Substitutions in a minibinder against a bacterial nucleotidyl transferase domain protein

The target is a bacterial polymerase nucleotidyl transferase domain-containing protein, or possibly one domain of it: MKPSFALASNREAIRRVVASHRACNPRVFGSVVHGDDTEDSDLDILIDPTPETTLFDIGAIRHELLQLLGVPVDVVTPRALPDNFRSKVLAEALPI

The starting design is a helical minibinder of 85 residues: SEEARKEYLELLKRLAALLKKILEKQKNGEKPTQEEADEFDYFMFMISFGSREEEDEFSMLISVPDIDLIKKAIELAERIIKRLS

Here is the predicted structure of the unmutated complex.
């Protein structure tokens, strides 16, 4: 299954998983946004933490979205992105 | 490549150090910081380029604040470090 199809079929569920783990503003970036995702691609999701977010929330979002979607998922915060990558990701990311 | 292996090894050593810190915090009832969440997320993102399977295992083990699962995550990191050393 392509990540773009998994996203299109599950937008609301993704928003609920992110919110249930004290994070917000889920966005998609990478190959899905570029329109060149394949069945081997990851679904790349950018989120904003809240003051309540811990590493356990990050682990839970990643694990639950993998279970929900059945495709590999990256879940990153802006500060977790490598410096040379962050500006590009922030510029291209689109709301889920 | 040898450089990629060394980078992955250093990444795993840093992850293990973070997880040991989190284990002690959990034992003492201390809340993890936002910086620790960002560090963990960075490590998971970078590990996924080397092994999606290992990233998924770490994410599952660190999905709840459970001392036994955190210990298992440390053991996993140390096994990978030994393999790569």
């Amino acid at each position: 299954m392509k990540p773009s199809f998994a996203l299109a079929s599950n937008r609301e569920a993704i928003r609920r998983v992110v919110a249930s783990h004290r994070a917000c503003n889920p966005r998609v970036f990478g190959s899905v946004v570029h329109g060149d995702d394949t069945e081997d691609s990851d679904l790349d999701i950018l989120i904003d933490p809240t003051p309540e977010t811990t590493l356990f929330d990050i682990g839970a979002i990643r694990h639950e979205l993998l279970q929900l979607l059945g495709v590999p998922v990256d879940v990153v915060t802006p500060r977790a992105l490598p410096d040379n990558f962050r500006s590009k990701v922030l510029a291209e990311a689109l709301p889920i | 490549s040898e450089e990629a292996r060394k980078e992955y090894l250093e990444l795993l050593k840093r992850l293990a150090a973070l997880l040991k810190k989190i284990l002690e915090k959990q034992k003492n009832g201390e809340k993890p910081t936002q910086e620790e969440a960002d560090e963990f997320d960075y490590f998971m993102f970078m590990i996924s380029f080397g092994s999606r399977e290992e990233e998924d295992e770490f994410s599952m083990l660190i999905s709840v604040p459970d001392i036994d699962l955190i210990k298992k995550a440390i053991e996993l990191a140390e096994r990978i470090i030994k393999r790569l050393s």

The site on the target includes a helix bearing Leu55, Phe56, Ile58, Arg62 and His63, a strand carrying Asp74, Val75 and Val76, and the neighboring segments. The binder meets it mainly through its second and third helices. Plausible as they may be, all the structures and binding effects described here are computed predictions, not measurements. Each candidate is made from, and compared with, the best design so far, called the working design.

Binding to the target after Met60→Leu is predicted to be reduced. Both side chains, on the binder's third helix, lie against target His63, so the contacts do not explain the loss. Methionine stays.

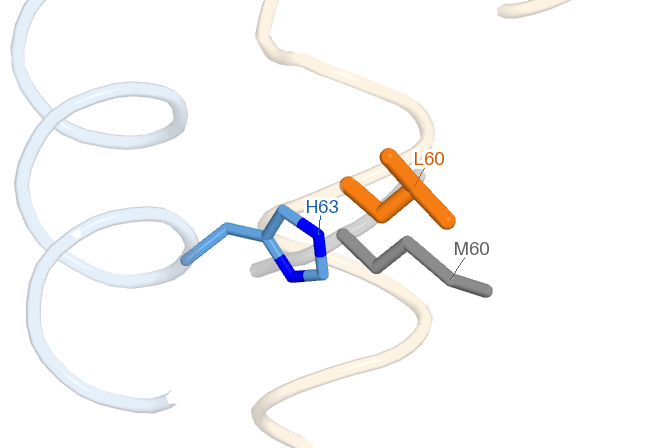
Met60→Leu beside target His63, with the old side chain in gray, the new one in orange and target residues in blue. Only one of the repeated predictions is pictured each time, with dashes for its possible hydrogen bonds; the description keeps to bonds found in a majority of the models.

When Tyr42→Ile is introduced into the working design, modelled binding weakens. This second-helix position still touches target Ala80, but nearby contacts shift: binder Asp38 loses its hydrogen bond to target Thr77, and binder Asp41 its salt bridge to target Arg62. A β-branched side chain may be a poor replacement for the flat ring.

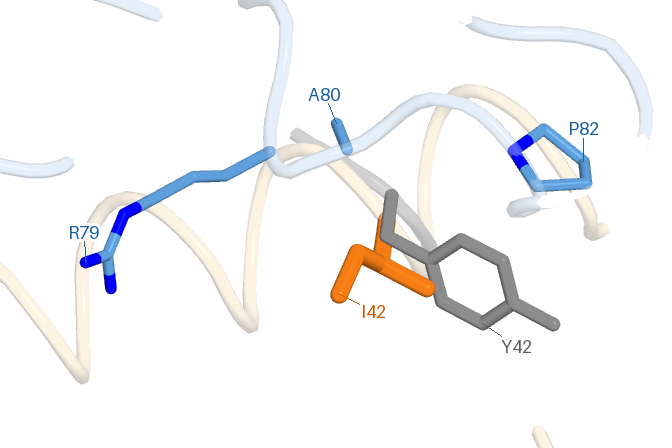
Tyr42→Ile with target Arg79, Ala80 and Pro82.

The candidate Ser59→Leu registers a drop in predicted affinity. Serine, on the third helix, rests against target Arg62. Leucine also reaches target His63, but binder Asp38 loses its hydrogen bond and binder Glu55 its salt bridge, suggesting that the added bulk disturbs the fit.

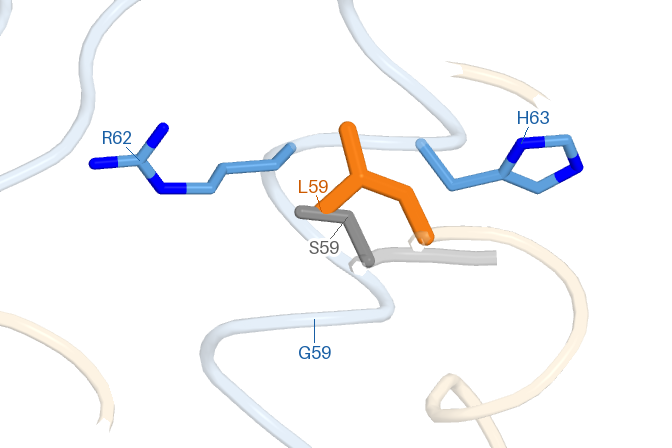
Ser59→Leu with target Gly59, Arg62 and His63.

The binder is modified through Arg52→Asp, and its computed affinity falls sharply. From the third helix, arginine forms salt bridges with target Asp42 and Asp74, lies against target Pro72 and hydrogen-bonds to the backbone of target Val73. The aspartate cannot be placed reliably, but a short acidic side chain would probably forfeit these interactions and be repelled by the target's carboxylates.

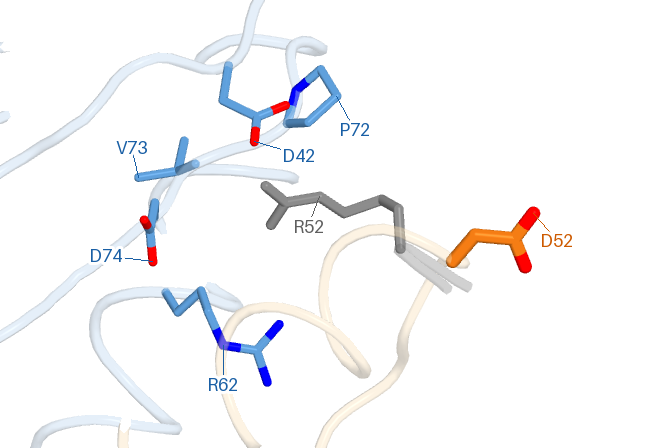
Arg52→Asp with target Asp42, Arg62, Pro72, Val73 and Asp74.

Predicted binding after Asp41→Arg is greatly reduced. The second-helix aspartate sits among target Ile58, Val76 and Ala80, pairing with target Arg62 and hydrogen-bonding to the backbone of target Thr77. Arginine touches only Ile58 and Thr77 and makes neither polar interaction. It is probably too long for the space.

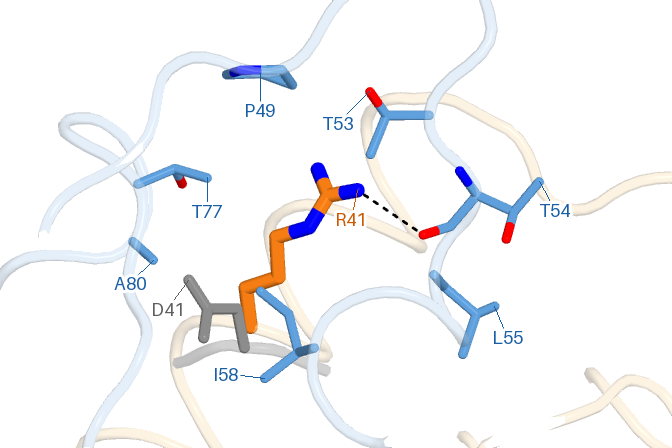
Asp41→Arg with target residues including Ile58, Thr77 and Ala80.

When Glu55→Ala is introduced, binding is predicted to improve. The third-helix glutamate forms a salt bridge with target Arg62, which alanine only grazes. The contacts alone do not account for the gain, though alanine favors helices, and a salt bridge need not repay the cost of desolvating and ordering its partners. This candidate becomes the working design.

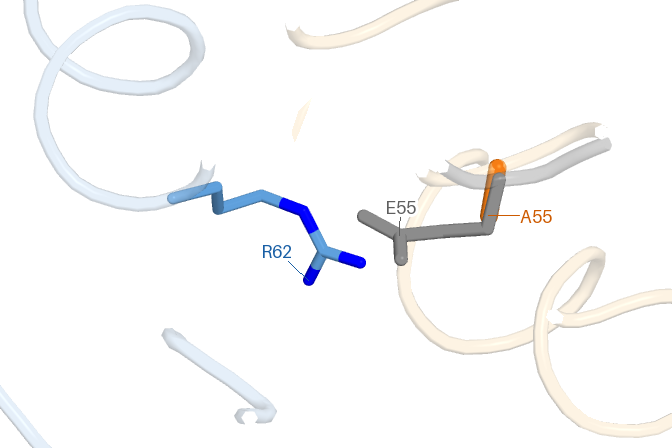
Glu55→Ala beside target Arg62.

Asp41→Ala registers a rise in predicted affinity. In the working design, the aspartate retains its hydrogen bond to the backbone of target Thr77 but has no salt bridge. Alanine makes only light contact with target Ile58, Val75, Val76, Thr77 and Ala80. The likely benefit is the removal of a charge from cramped, largely nonpolar surroundings. Ala41 joins Ala55 in the working design.

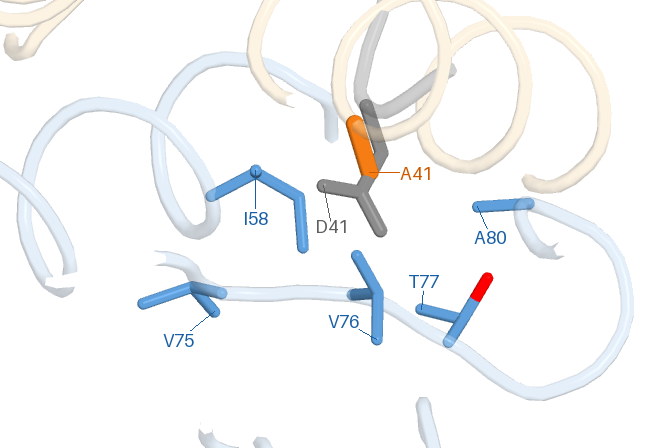
Asp41→Ala with target Ile58, Val75, Val76, Thr77 and Ala80.

The binder is modified through Tyr42→Phe, and its expected affinity holds steady. Either ring lies against target Ala80. Taken with the isoleucine result, this suggests that the ring matters and the hydroxyl is dispensable. Tyrosine is retained.

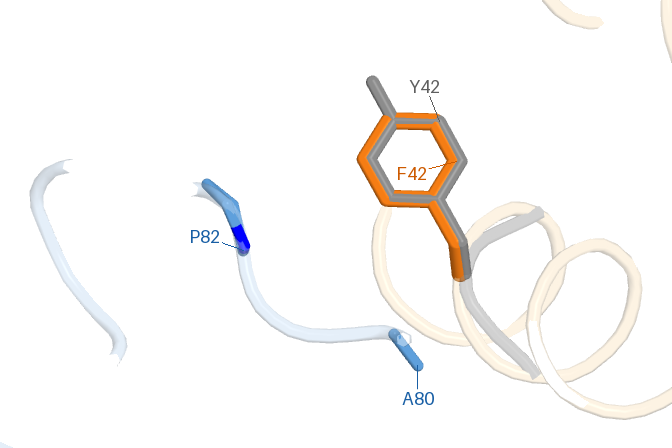
Tyr42→Phe with target Ala80 and Pro82.

Modelled binding after Asp38→Gln is about the same. Both residues, on the second helix, hydrogen-bond to target Thr77 and touch target Arg79, so the negative charge appears unnecessary. The working design keeps aspartate.

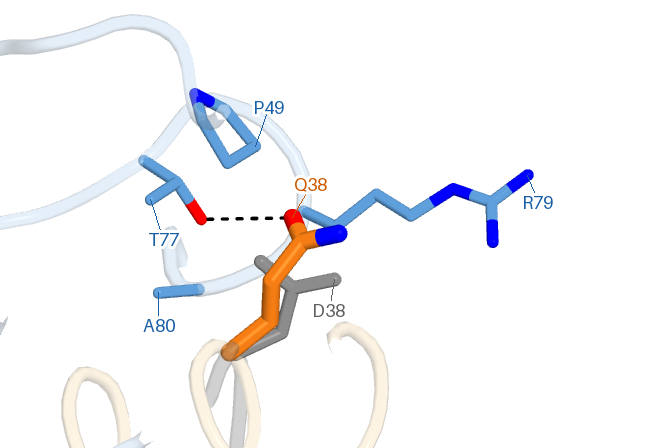
Asp38→Gln with target Pro49, Thr77, Arg79 and Ala80.

When Ser59→Glu is introduced, predicted binding weakens. Serine's hydrogen bond to target Arg62 gives way to a salt bridge, while binder Met44 loses contact with that arginine. Since leucine also fares poorly here, size seems to matter more than charge pairing.

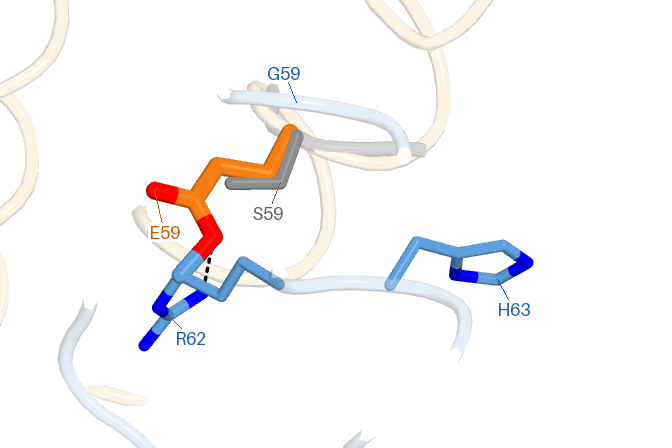
Ser59→Glu with target Gly59, Arg62 and His63.

Lys31→Leu registers no real change in computed affinity. The lysine, in a binder loop, pairs with target Glu52 and touches target Thr54, whereas leucine makes no lasting contact. That salt bridge apparently contributes little, although lysine stays.

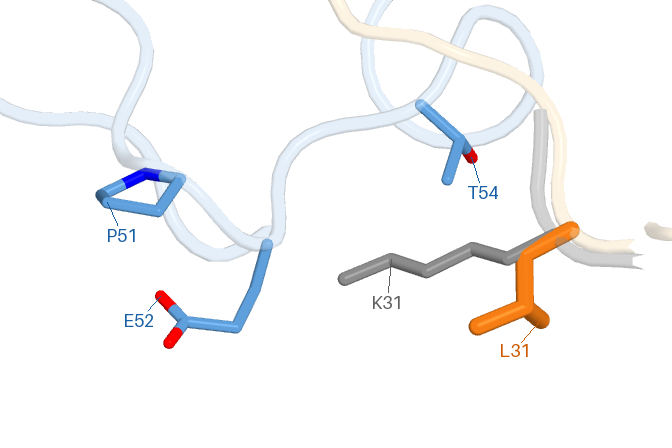
Lys31→Leu with target Pro51, Glu52 and Thr54.

The binder is modified through Ala41→Leu, and its predicted affinity falls steeply. Leucine presses against the target residues that alanine merely brushes, while binder Phe40 loses contact with target Ile58 and binder Met44 with target Arg62. As with arginine, the likely problem is bulk: even a hydrophobic side chain can prop an interface apart.

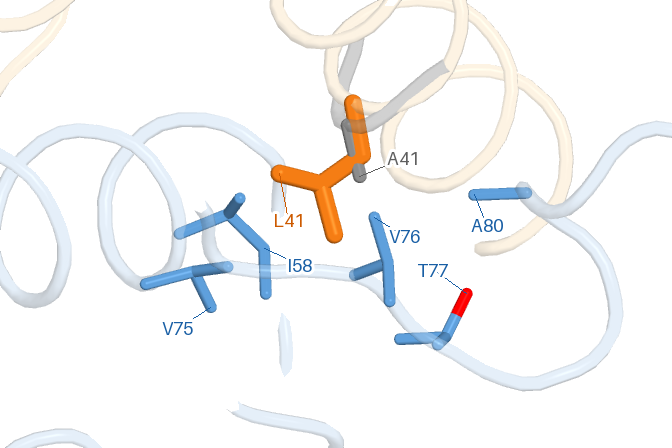
Ala41→Leu with target Ile58, Val75, Val76, Thr77 and Ala80.

Binding after Phe45→Leu is computed to be essentially unchanged. On the second helix, phenylalanine spans target Asp74, Val76, Pro82 and Phe85. Leucine reaches only Asp74 and Val76, which may be the contacts that matter. Phenylalanine remains.

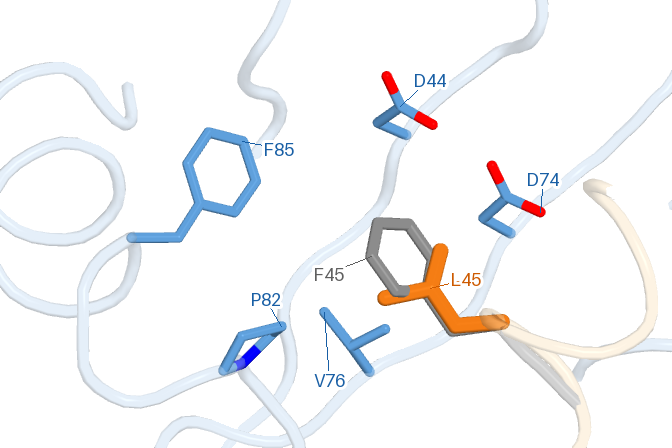
Phe45→Leu with target Asp44, Asp74, Val76, Pro82 and Phe85.

When Ala37→Tyr is introduced, modelled binding weakens. The second-helix alanine touches target Thr54, and tyrosine adds target Pro49, Thr53, Leu55 and Thr77. However, binder Gln34 loses its hold on target Pro49 and Thr50, so the ring may be crowding this target loop.

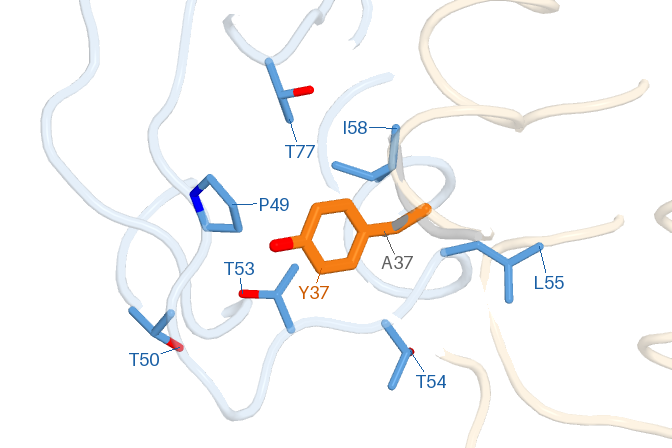
Ala37→Tyr with target residues including Pro49, Thr53, Thr54, Leu55 and Thr77.

For Gln34→Leu, predicted affinity is flat. Glutamine, early in the second helix, touches target Pro49 and hydrogen-bonds to the backbone of target Thr50, while leucine lies against target Pro51 and Thr53. The two arrangements seem comparable, and glutamine is kept.

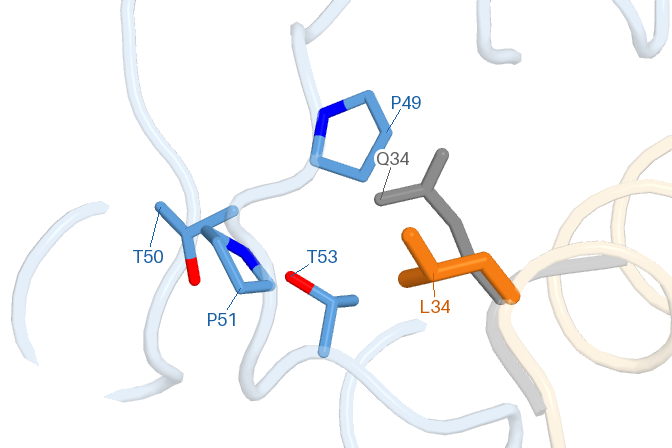
Gln34→Leu with target Pro49, Thr50, Pro51 and Thr53.

The binder is modified through Asp38→Glu, and its computed affinity holds steady. Glutamate preserves the hydrogen bond to target Thr77 and the contact with target Arg79, and also reaches target Pro49. Like glutamine, it suggests that a somewhat longer polar residue is tolerated. It is not carried forward.

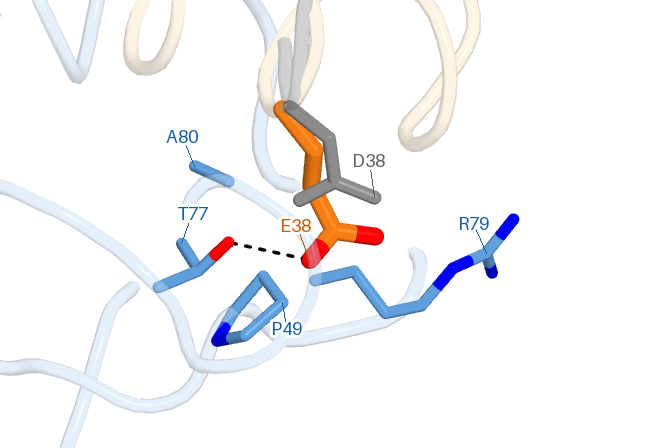
Asp38→Glu with target Pro49, Thr77, Arg79 and Ala80.

Expected binding after Ile62→Leu is much the same. Isoleucine, on the third helix, nestles against target Leu55 and Phe56. Leucine touches them more lightly, apparently at little cost, and isoleucine stays.

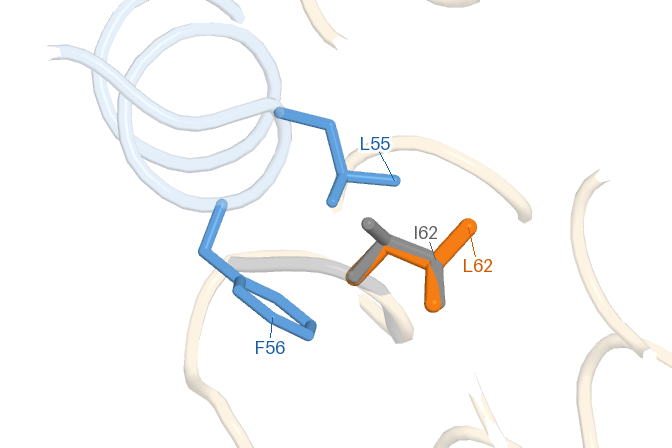
Ile62→Leu with target Leu55 and Phe56.

When Glu36→Met is introduced, predicted binding is left essentially unchanged. Either residue at this second-helix position has only a glancing contact with target Leu55, which probably explains the indifference. Glutamate is retained.

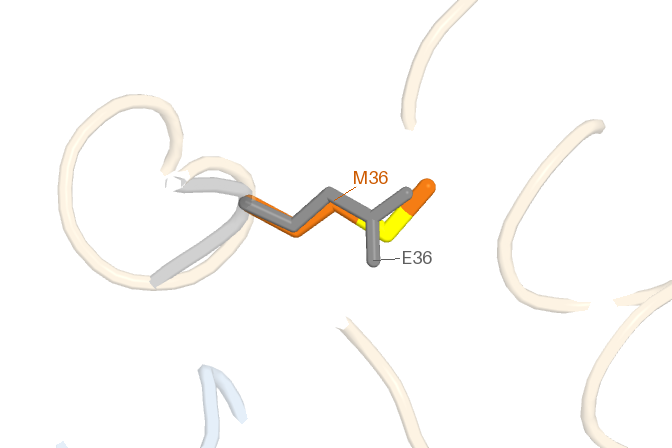
Glu36→Met, with no target residue near enough to be drawn.

The best design overall carries Asp41→Ala + Glu55→Ala and has a confidently modelled interface. It is predicted to bind far better than the starting design, and its sequence is: SEEARKEYLELLKRLAALLKKILEKQKNGEKPTQEEADEFAYFMFMISFGSREEADEFSMLISVPDIDLIKKAIELAERIIKRLS

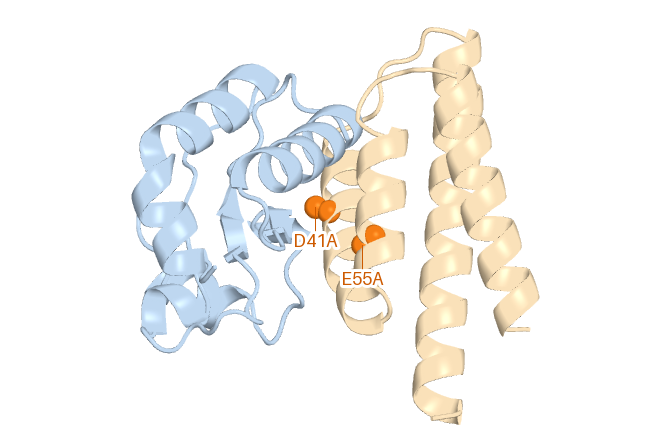
The final complex, with the target in pale blue, the binder in pale orange and the side chains of Asp41→Ala + Glu55→Ala as orange spheres.

Against this target, the predictions favor arginine at binder position 52, facing the acidic patch around target Asp42, and alanine at binder position 41, where space appears tight. They also prefer small residues at neighboring binder positions: alanine at 37 and 55, and serine at 59. In the final model, target Arg62 is held by binder Ser59, the backbone of binder Ala55 and a salt bridge from binder Asp56. An aromatic ring is favored at binder position 42, and methionine over leucine at 60. Binder Ile22, Pro32, Phe40, Ile62, Pro65 and Ile70 cover target Leu55 and Phe56, although only Ile62 is varied here.

Binder positions 31, 34, 45 and 62 tolerate leucine, 36 tolerates methionine, and 38 accepts glutamine or glutamate, all without predicted gain. The predictions most strongly disfavor charge reversal at binder position 52 and large side chains at 41. They also disfavor added bulk at 37 and 59, even when it brings new contacts or a salt bridge.